# Side-chain replacements in a nanobody against a Gemella UPF0342 protein

The target is the UPF0342 protein HMPREF3186_00628 from Gemella.

Target sequence: MVNIYDKANEFERALRESDEYKASLAASEELYADEEANALYTEFVSKQKDLMEAAQAGNEPTEEELSVFEEIQQKLLENAKFLEFVQTQQKLQFLIEDLNKIMYKPLDELFEKYGNK

Starting nanobody, numbered sequentially rather than by an antibody scheme: QVQLVESGGGVVQPGRSLRLSCAASGFISAFDILGWYRQAPGKQRELVASIVAKVDITNYADSVKGRFTISRDNSKNTMYLQMNSLKPEDTAVYYCAKRPGIGWSGELIYWGQGTQVTVSS

Modelled complex:
């Protein structure tokens, strides 16, 4: 009898060894170690959180809030550490989506055979 | 609020081309990842192509590489998927989506309503 949770733990360990995960980890470390990049990224995260919280409360951002956020984004567009980090996130996204397709194959087959869709 | 509206789907013969458009309303961050997903009947939604909104970084699923091209028009807040050499296996509902370029939360993904692409003769 296969223990699916043992296999899931093996998968998690393999994911940590993937090129995509390692690149994401390395880019994250470089980002946080660079004082300029870290400060810009921290400010970006803070402002993005403010905008999201306002939207959840039913409030649209003001022109001033959008202008401040755009300035932070422009500085980040010129920061090599941050751009490298973003690139690693996109590549990791593709890996995760490919792995999801594999994981869902048996469920897709079940639905095709017996589902009402 | 971000709203995404797809257009350009249709019924075409194998080997032909279609161009899908995704018009966005609302705020798109420069580092958001914009993507095209597709869902064939009875299958899970799969990521086909993605682009970082204001950075020229693209990626493609192996099944469409060399045939599909994702692009954007910054002035119109619009993303495109040029689909060449279409095959019957490309038949699906195509969705555009937006997610943060930073973070991994499904709750932050905005989805369009979808546009049907049917490749058949």
């Amino acid at each position: 009898m296969v223990n699916i949770y043992d296999k899931a733990n093996e998968f998690e360990r393999a994911l940590r060894e993937s090129d995509e995960y390692k690149a994401s980890l390395a880019a994250s470390e470089e980002l946080y170690a660079d004082e300029e990049a870290n400060a810009l990224y921290t400010e970006f995260v803070s402002k993005q959180k403010d905008l999201m919280e306002a939207a959840q409360a039913g409030n649209e951002p003001t022109e001033e809030e959008l202008s401040v956020f755009e300035e932070i984004q422009q500085k980040l567009l010129e920061n090599a550490k941050f751009l490298e980090f973003v690139q690693t996130q996109q590549k990791l996204q593709f890996l995760i989506e490919d792995l999801n397709k594999i994981m869902y194959k048996p469920l897709d087959e079940l639905f095709e055979k017996y589902g009402n869709k | 609020q971000v709203q995404l509206v797809e257009s350009g789907g249709g019924v075409v013969q194998p080997g032909r081309s279609l161009r899908l458009s995704c018009a966005a309303s609302g705020f798109i961050s420069a580092f958001d990842i914009l993507g095209w997903y597709r869902q064939a009947p009875g299958k899970q939604r799969e990521l086909v192509a993605s682009i970082v909104a204001k950075v020229d970084i693209t990626n493609y699923a192996d099944s469409v590489k060399g045939r599909f091209t994702i692009s954007r028009d910054n002035s119109k807040n619009t993303m495109y998927l040029q689909m060449n050499s279409l095959k019957p296996e490309d038949t699906a509902v195509y969705y555009c989506a937006k997610r943060p370029g930073i973070g991994w939360s499904g709750e932050l993904i905005y989805w369009g309503q979808g546009t049907q692409v049917t490749v058949s003769s």

All structures and binding outcomes here are computed predictions and have not been measured.

(1) The starting nanobody is the first reference. This mutant changes Ala30 to Ser and Lys54 to Val. Ala30, in CDR1, rests against target Gln73 and hydrogen-bonds to it through the backbone, while Lys54, in CDR2, grazes target Leu77. The mutant ranks far lower and is discarded. It has no reliable bound structure, so neither replacement can be singled out.

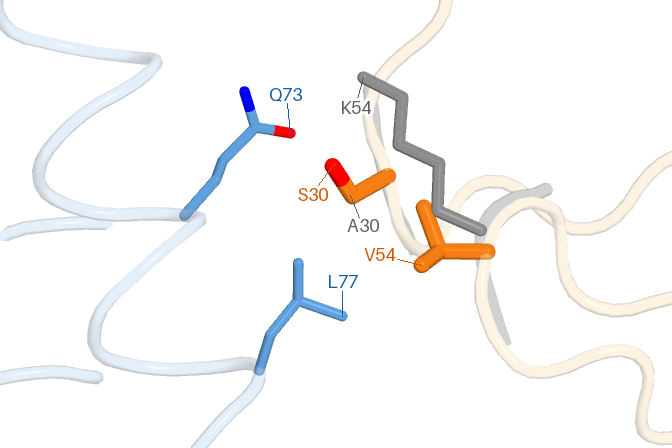
Ala30 to Ser and Lys54 to Val, overlaid on the reference pose, with old side chains gray, new ones orange, and target Gln73 and Leu77 blue. In every panel, a dashed line is a polar contact in that particular model; the discussion ignores those that don't recur across predictions.

(2) Asn59 to Met alters a CDR2 residue lying against target Gln90 and Phe94. Predicted affinity is essentially unchanged, and Asn59 stays. Methionine keeps both contacts and reaches target Lys91, apparently to little benefit.

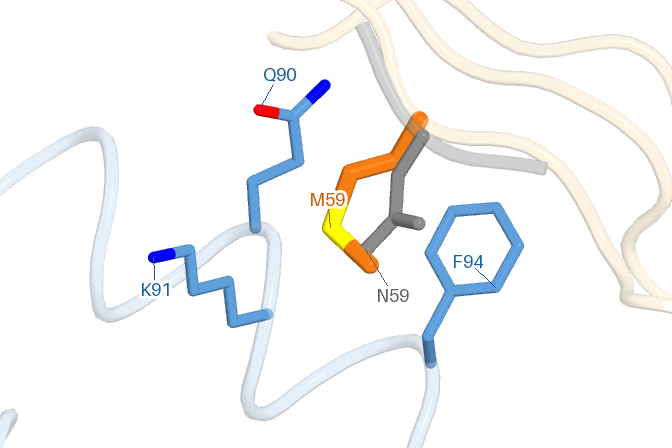
Asn59 to Met, with target Gln90, Lys91 and Phe94.

(3) Ala30 to Val changes only the residue nestled against target Gln73. The calculation strongly disfavors it, and the reference stands. No dependable pose emerges, but the site may lack room for a branched side chain.

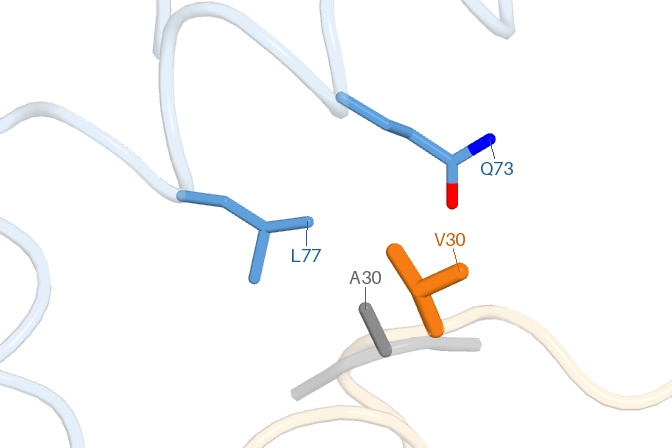
Ala30 to Val, beside target Gln73 and Leu77.

(4) Ser29 to His is paired with Ile102 to Phe. Ser29 hydrogen-bonds to target Gln73, and Ile102, in CDR3, sits among target Tyr41, Phe44, Phe82 and Phe85. The mutant underperforms in silico and is set aside. Both replacements add bulk, but the placement is too uncertain to show whether crowding is responsible.

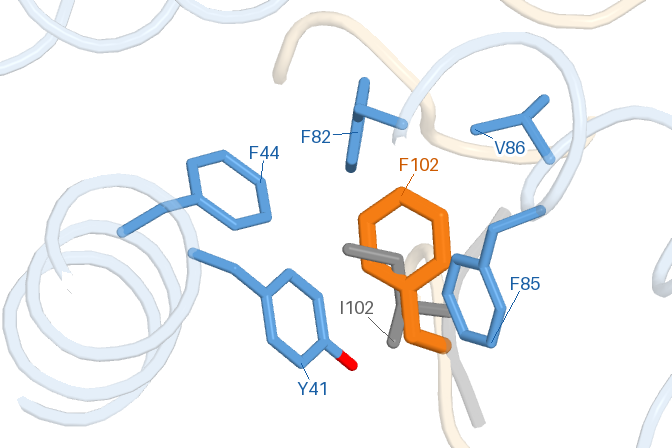
Ile102 to Phe, among target Tyr41, Phe44, Phe82, Phe85 and Val86.

(5) Ser29 to Asp puts a carboxylate in place of the hydroxyl bonded to target Gln73. The mutant ranks about level with the reference, which is retained. Aspartate instead bonds to target Gln48 and touches Phe44 and Phe69, plausibly an even trade.

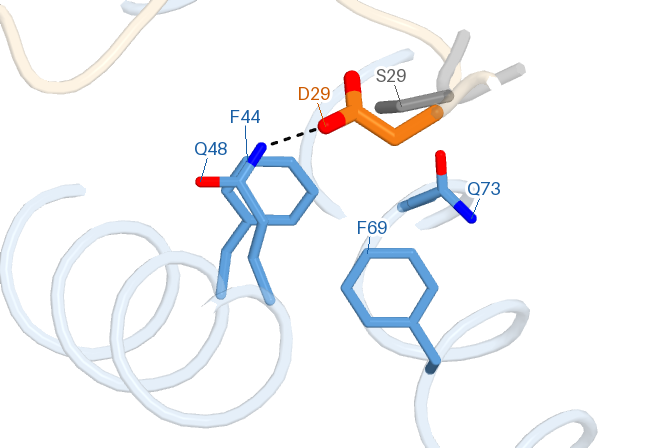
Ser29 to Asp, with target Phe44, Gln48, Phe69 and Gln73.

(6) Phe31 to Leu accompanies Ile57 to Thr. Phe31 contacts target Phe44, Gln73, Leu76, Leu77 and Phe82, while Ile57 touches target Gln87 and makes a backbone hydrogen bond to Gln90. Predicted affinity increases, and the mutant becomes the reference. Leu31 meets target Tyr41, Phe44 and Phe82. Thr57 keeps the isoleucine's contacts and adds a side-chain hydrogen bond to target Gln90. That bond may help, though its effect cannot be separated from the repacking of CDR1.

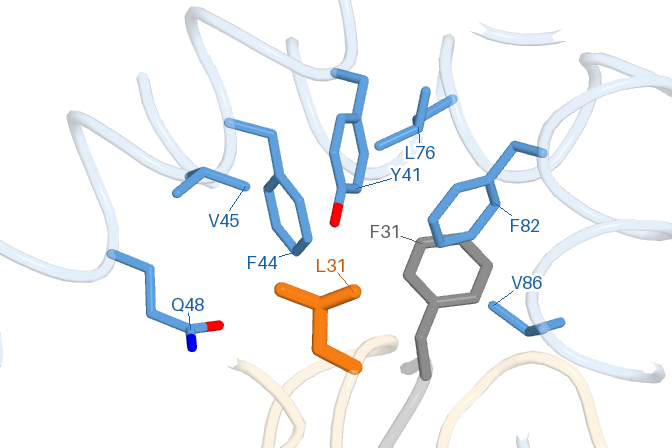
Phe31 to Leu, with target residues including Tyr41, Phe44, Leu76 and Phe82.

(7) This mutant combines Ala30 to Met with Lys54 to Leu. Ala30 now touches target Phe82 as well as Gln73, and Lys54 leans on target Leu77. Predicted affinity decreases sharply, so neither replacement is kept. The model gives no trustworthy pose, but serine, valine and methionine at position 30 have each appeared in a heavily disfavored mutant, suggesting a tight size limit.

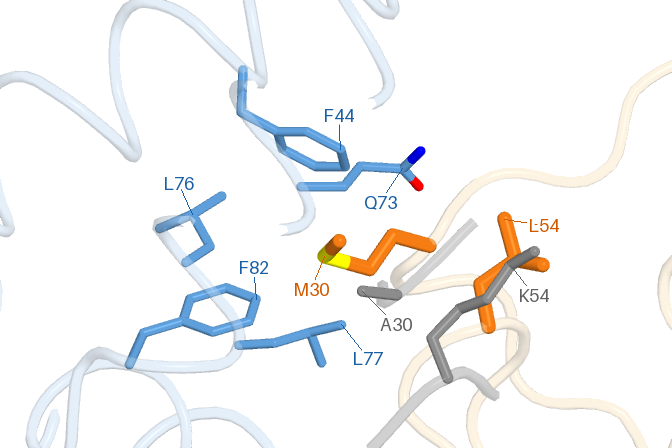
Ala30 to Met and Lys54 to Leu, near target Gln73, Leu77 and Phe82.

(8) Ile33 to Asn is joined by Ile51 to Gln. In this reference Ile33 contacts target Gln89, and Ile51 scarcely reaches target Gln90. The mutant ranks lower and is dropped. Asn33 hydrogen-bonds to target Gln93 and Gln51 remains peripheral, but binder Ser50 loses its backbone bond to target Gln90, and binder Ala30 loses packing. Removing two hydrophobic side chains may unsettle the loops by more than the new bond repays.

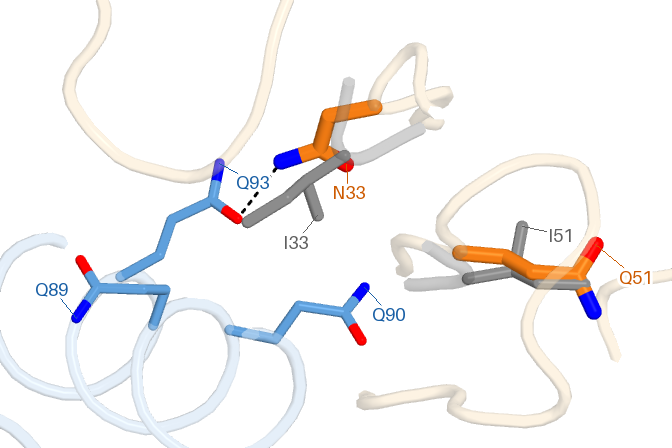
Ile33 to Asn and Ile51 to Gln, with target Gln89, Gln90 and Gln93.

(9) Val52 to Thr and Thr58 to Arg both fall in CDR2. Val52 lies against target Val86 and Gln90, and Thr58 only brushes that glutamine. The calculation shows no clear preference, and the reference is unchanged. The contacts persist, probably because threonine mimics valine's shape and position 58 hardly engages the target.

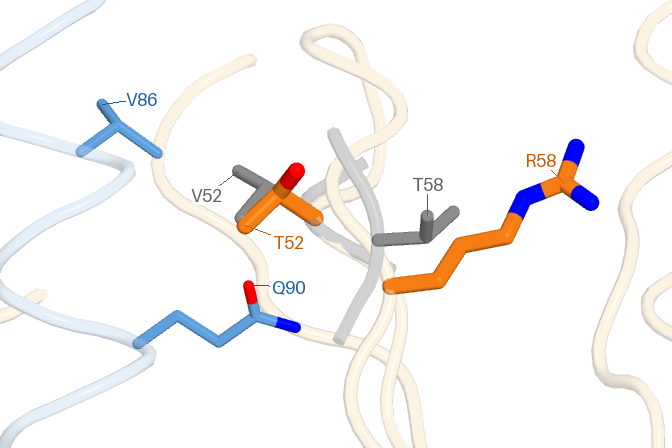
Val52 to Thr and Thr58 to Arg, with target Val86 and Gln90.

(10) Val55 to Met comes with Thr58 to Tyr. Val55 touches target Leu83, while Thr58 lies at the fringe of target Gln90. The mutant underperforms badly in silico and is rejected. With no credible bound arrangement, contacts cannot explain the loss.

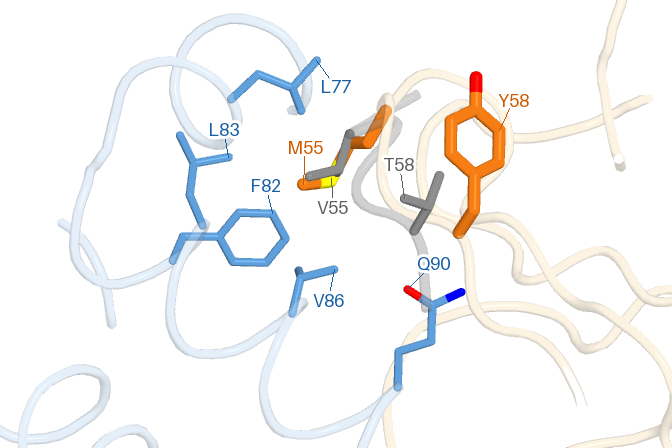
Val55 to Met and Thr58 to Tyr, near target Leu83, Val86 and Gln90.

(11) Ser29 to Ile is combined with Ile102 to His. Ser29 now contacts target Phe44 and Phe69 and bonds to Gln48, while Ile102 touches target Val45. The calculation disfavors the pair, and the reference holds. Ile29 rests on target Gln48 and Phe69 without a hydrogen bond, whereas His102 keeps target Val45 and bonds to Gln48. Binder Ala30 loses target Phe82, so poorer CDR1 packing may contribute.

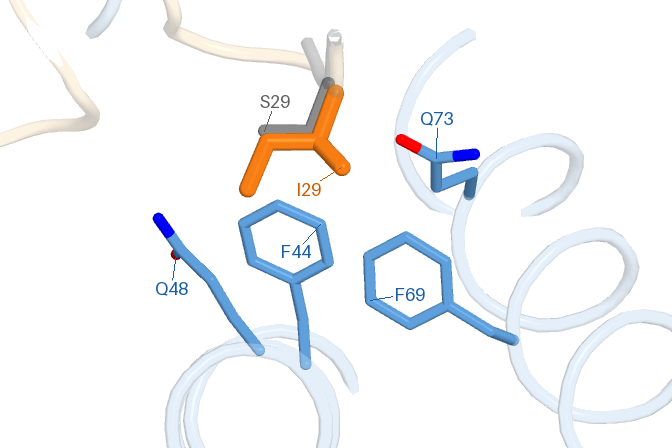
Ser29 to Ile, with target Phe44, Gln48, Phe69 and Gln73.

(12) Ile102 to Leu moves the branch point of the side chain touching target Val45. The mutant ranks higher and becomes the reference. Leu102 lies against target Phe85, Val86 and Gln89, and binder Leu31 trades target Phe82 for Val45 and Gln48. Since the two isomers are similarly hydrophobic, shape is the likely cause.

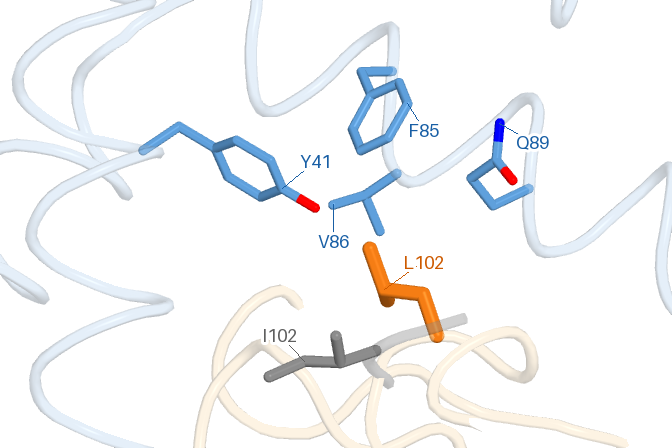
Ile102 to Leu, with the old binder overlaid on the new pose beside target Tyr41, Phe85, Val86 and Gln89.

(13) Leu31 to Phe is paired with Thr57 to Phe. Leu31 contacts target Phe44, Val45 and Gln48, and Thr57 bonds to target Gln90 through both backbone and side chain. Predicted affinity decreases, and the mutant is not kept. Phe31 returns to its original pocket, and Phe57 covers target Leu83, Val86 and Gln87 while retaining the backbone bond. The new packing may not offset the loss of threonine's side-chain bond and of the bond from binder Gln44 to target Asp108.

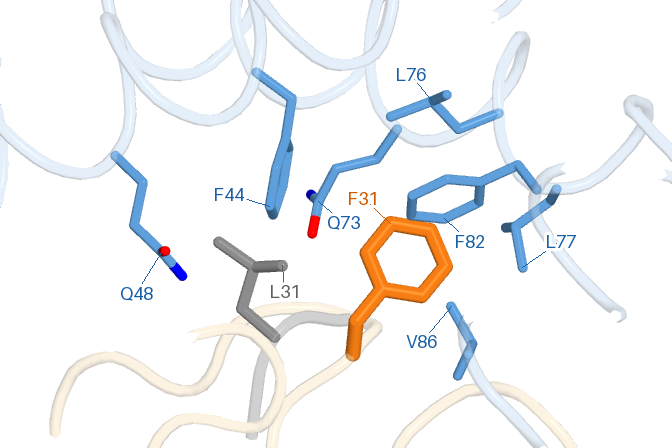
Leu31 to Phe, among target Phe44, Gln73, Leu76, Leu77 and Phe82.

(14) This mutant carries Phe27 to Thr, Ser50 to Tyr, Val55 to Tyr and Asn59 to Thr. Phe27 touches target Gln48, Leu51 and Phe69, and Ser50 bonds to target Gln90. Val55 meets target Leu83 and Val86, and Asn59 meets target Gln90 and Phe94. The mutant ranks far lower and is discarded. Its pose is unresolved; the tyrosines could crowd the target helix, but no single replacement can be blamed.

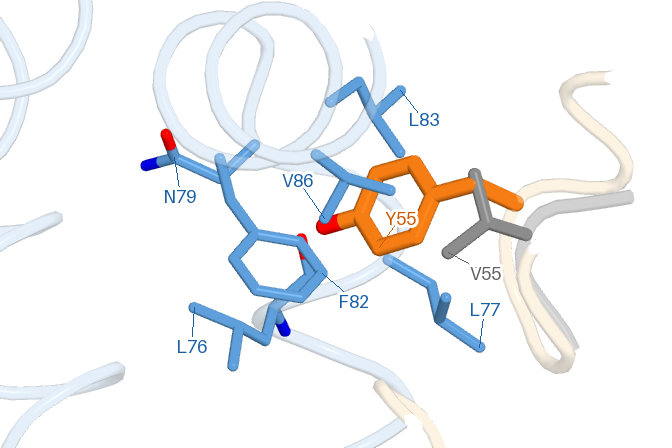
Val55 to Tyr, overlaid on the reference pose near target Leu77, Phe82, Leu83 and Val86.

(15) Asp32 to Leu accompanies Leu102 to Gly. Asp32 just reaches target Gln48, while Leu102 contacts target Phe85, Val86 and Gln89. The mutant underperforms in silico, leaving the reference in place. The binder shifts, with Leu32 meeting target Gln73, Leu77 and Phe82 and the Gly102 backbone bonding to target Tyr41. Lost packing and greater flexibility in CDR3 may outweigh these gains.

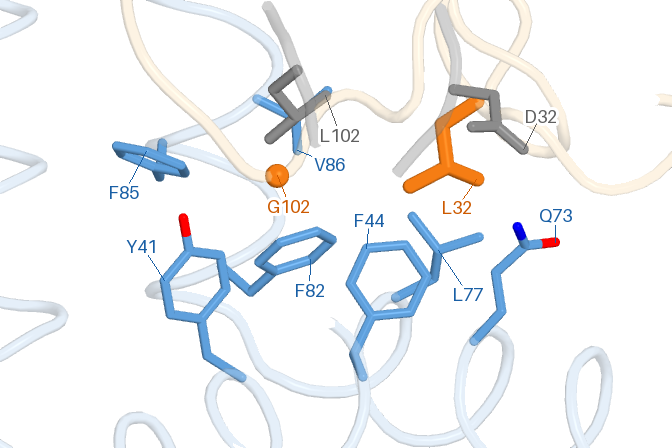
Leu102 to Gly and Asp32 to Leu, with the old binder overlaid on the new pose near target Tyr41, Gln73, Leu77, Phe82 and Phe85.

(16) Leu31 to Phe and Thr57 to Phe are combined with Lys54 to Gly and Gly101 to Phe. Leu31 touches target Phe44, Val45 and Gln48, Thr57 bonds to target Gln90, Lys54 rests on target Leu77, and Gly101 has no consistent partner. The calculation favors the mutant, which becomes the reference. In a shifted pose, Phe31 regains its pocket and reaches target Val86, Phe57 contacts target Leu83 and Gln87 with its backbone bond intact, and Gly54 only grazes target Leu77. Phe101 settles among target Tyr41, Phe82, Phe85, Val86 and Gln89 and bonds to Gln48 through its backbone. Comparison with mutant 13 shows that the replacements at 54 and 101 together reverse the outcome. Aromatic packing by Phe101 is a plausible reason, but Gly54 may also matter.

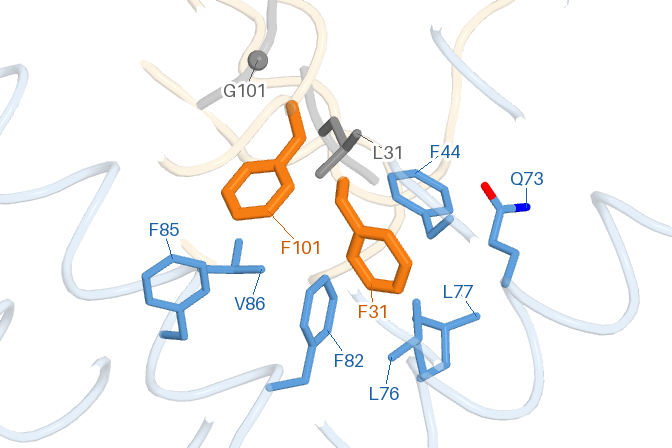
Leu31 to Phe and Gly101 to Phe, with target Phe44, Leu76, Leu77, Phe82, Phe85 and Val86.

Mutant 16 is the best design overall and ranks far above the start in the calculation. Its net replacements are Lys54 to Gly, Ile57 to Phe, Gly101 to Phe and Ile102 to Leu.

Final sequence: QVQLVESGGGVVQPGRSLRLSCAASGFISAFDILGWYRQAPGKQRELVASIVAGVDFTNYADSVKGRFTISRDNSKNTMYLQMNSLKPEDTAVYYCAKRPFLGWSGELIYWGQGTQVTVSS

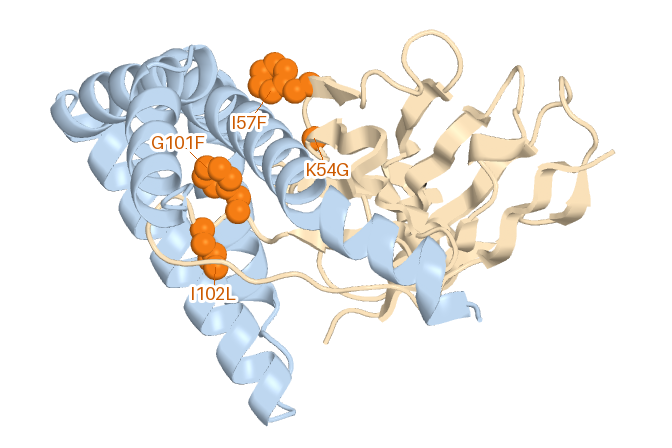
The final complex, with the target pale blue, the binder pale orange, and side chains that differ from the start as orange spheres.

Against this target, the predictions favor hydrophobic coverage of the helical surface formed by Tyr41, Phe44, Leu76, Leu77, Phe82, Phe85 and Val86. Binder Phe31 and Phe101 supply much of it, although leucine at 31 also serves in another pose. Beside them, a small alanine at 30 is preferred, with its backbone bonded to target Gln73. Leucine outranks isoleucine at 102, though its partner in the final pose is target Lys49.

The favored models also hold target Gln90 through binder Ser50 and the backbone of position 57, with a compact valine at 52 alongside. The framework contributes too: in the final model, Tyr37 bonds to target Gln93 and Glu97, Leu47 covers target Phe94, and Glu46 forms a salt bridge with target Lys101.

The predictions argue most clearly against enlarging position 30. On the weaker evidence of combined replacements, they also discourage bulky residues at 50 and 55, polar ones at 33 and 51, and glycine or aromatic rings at 102.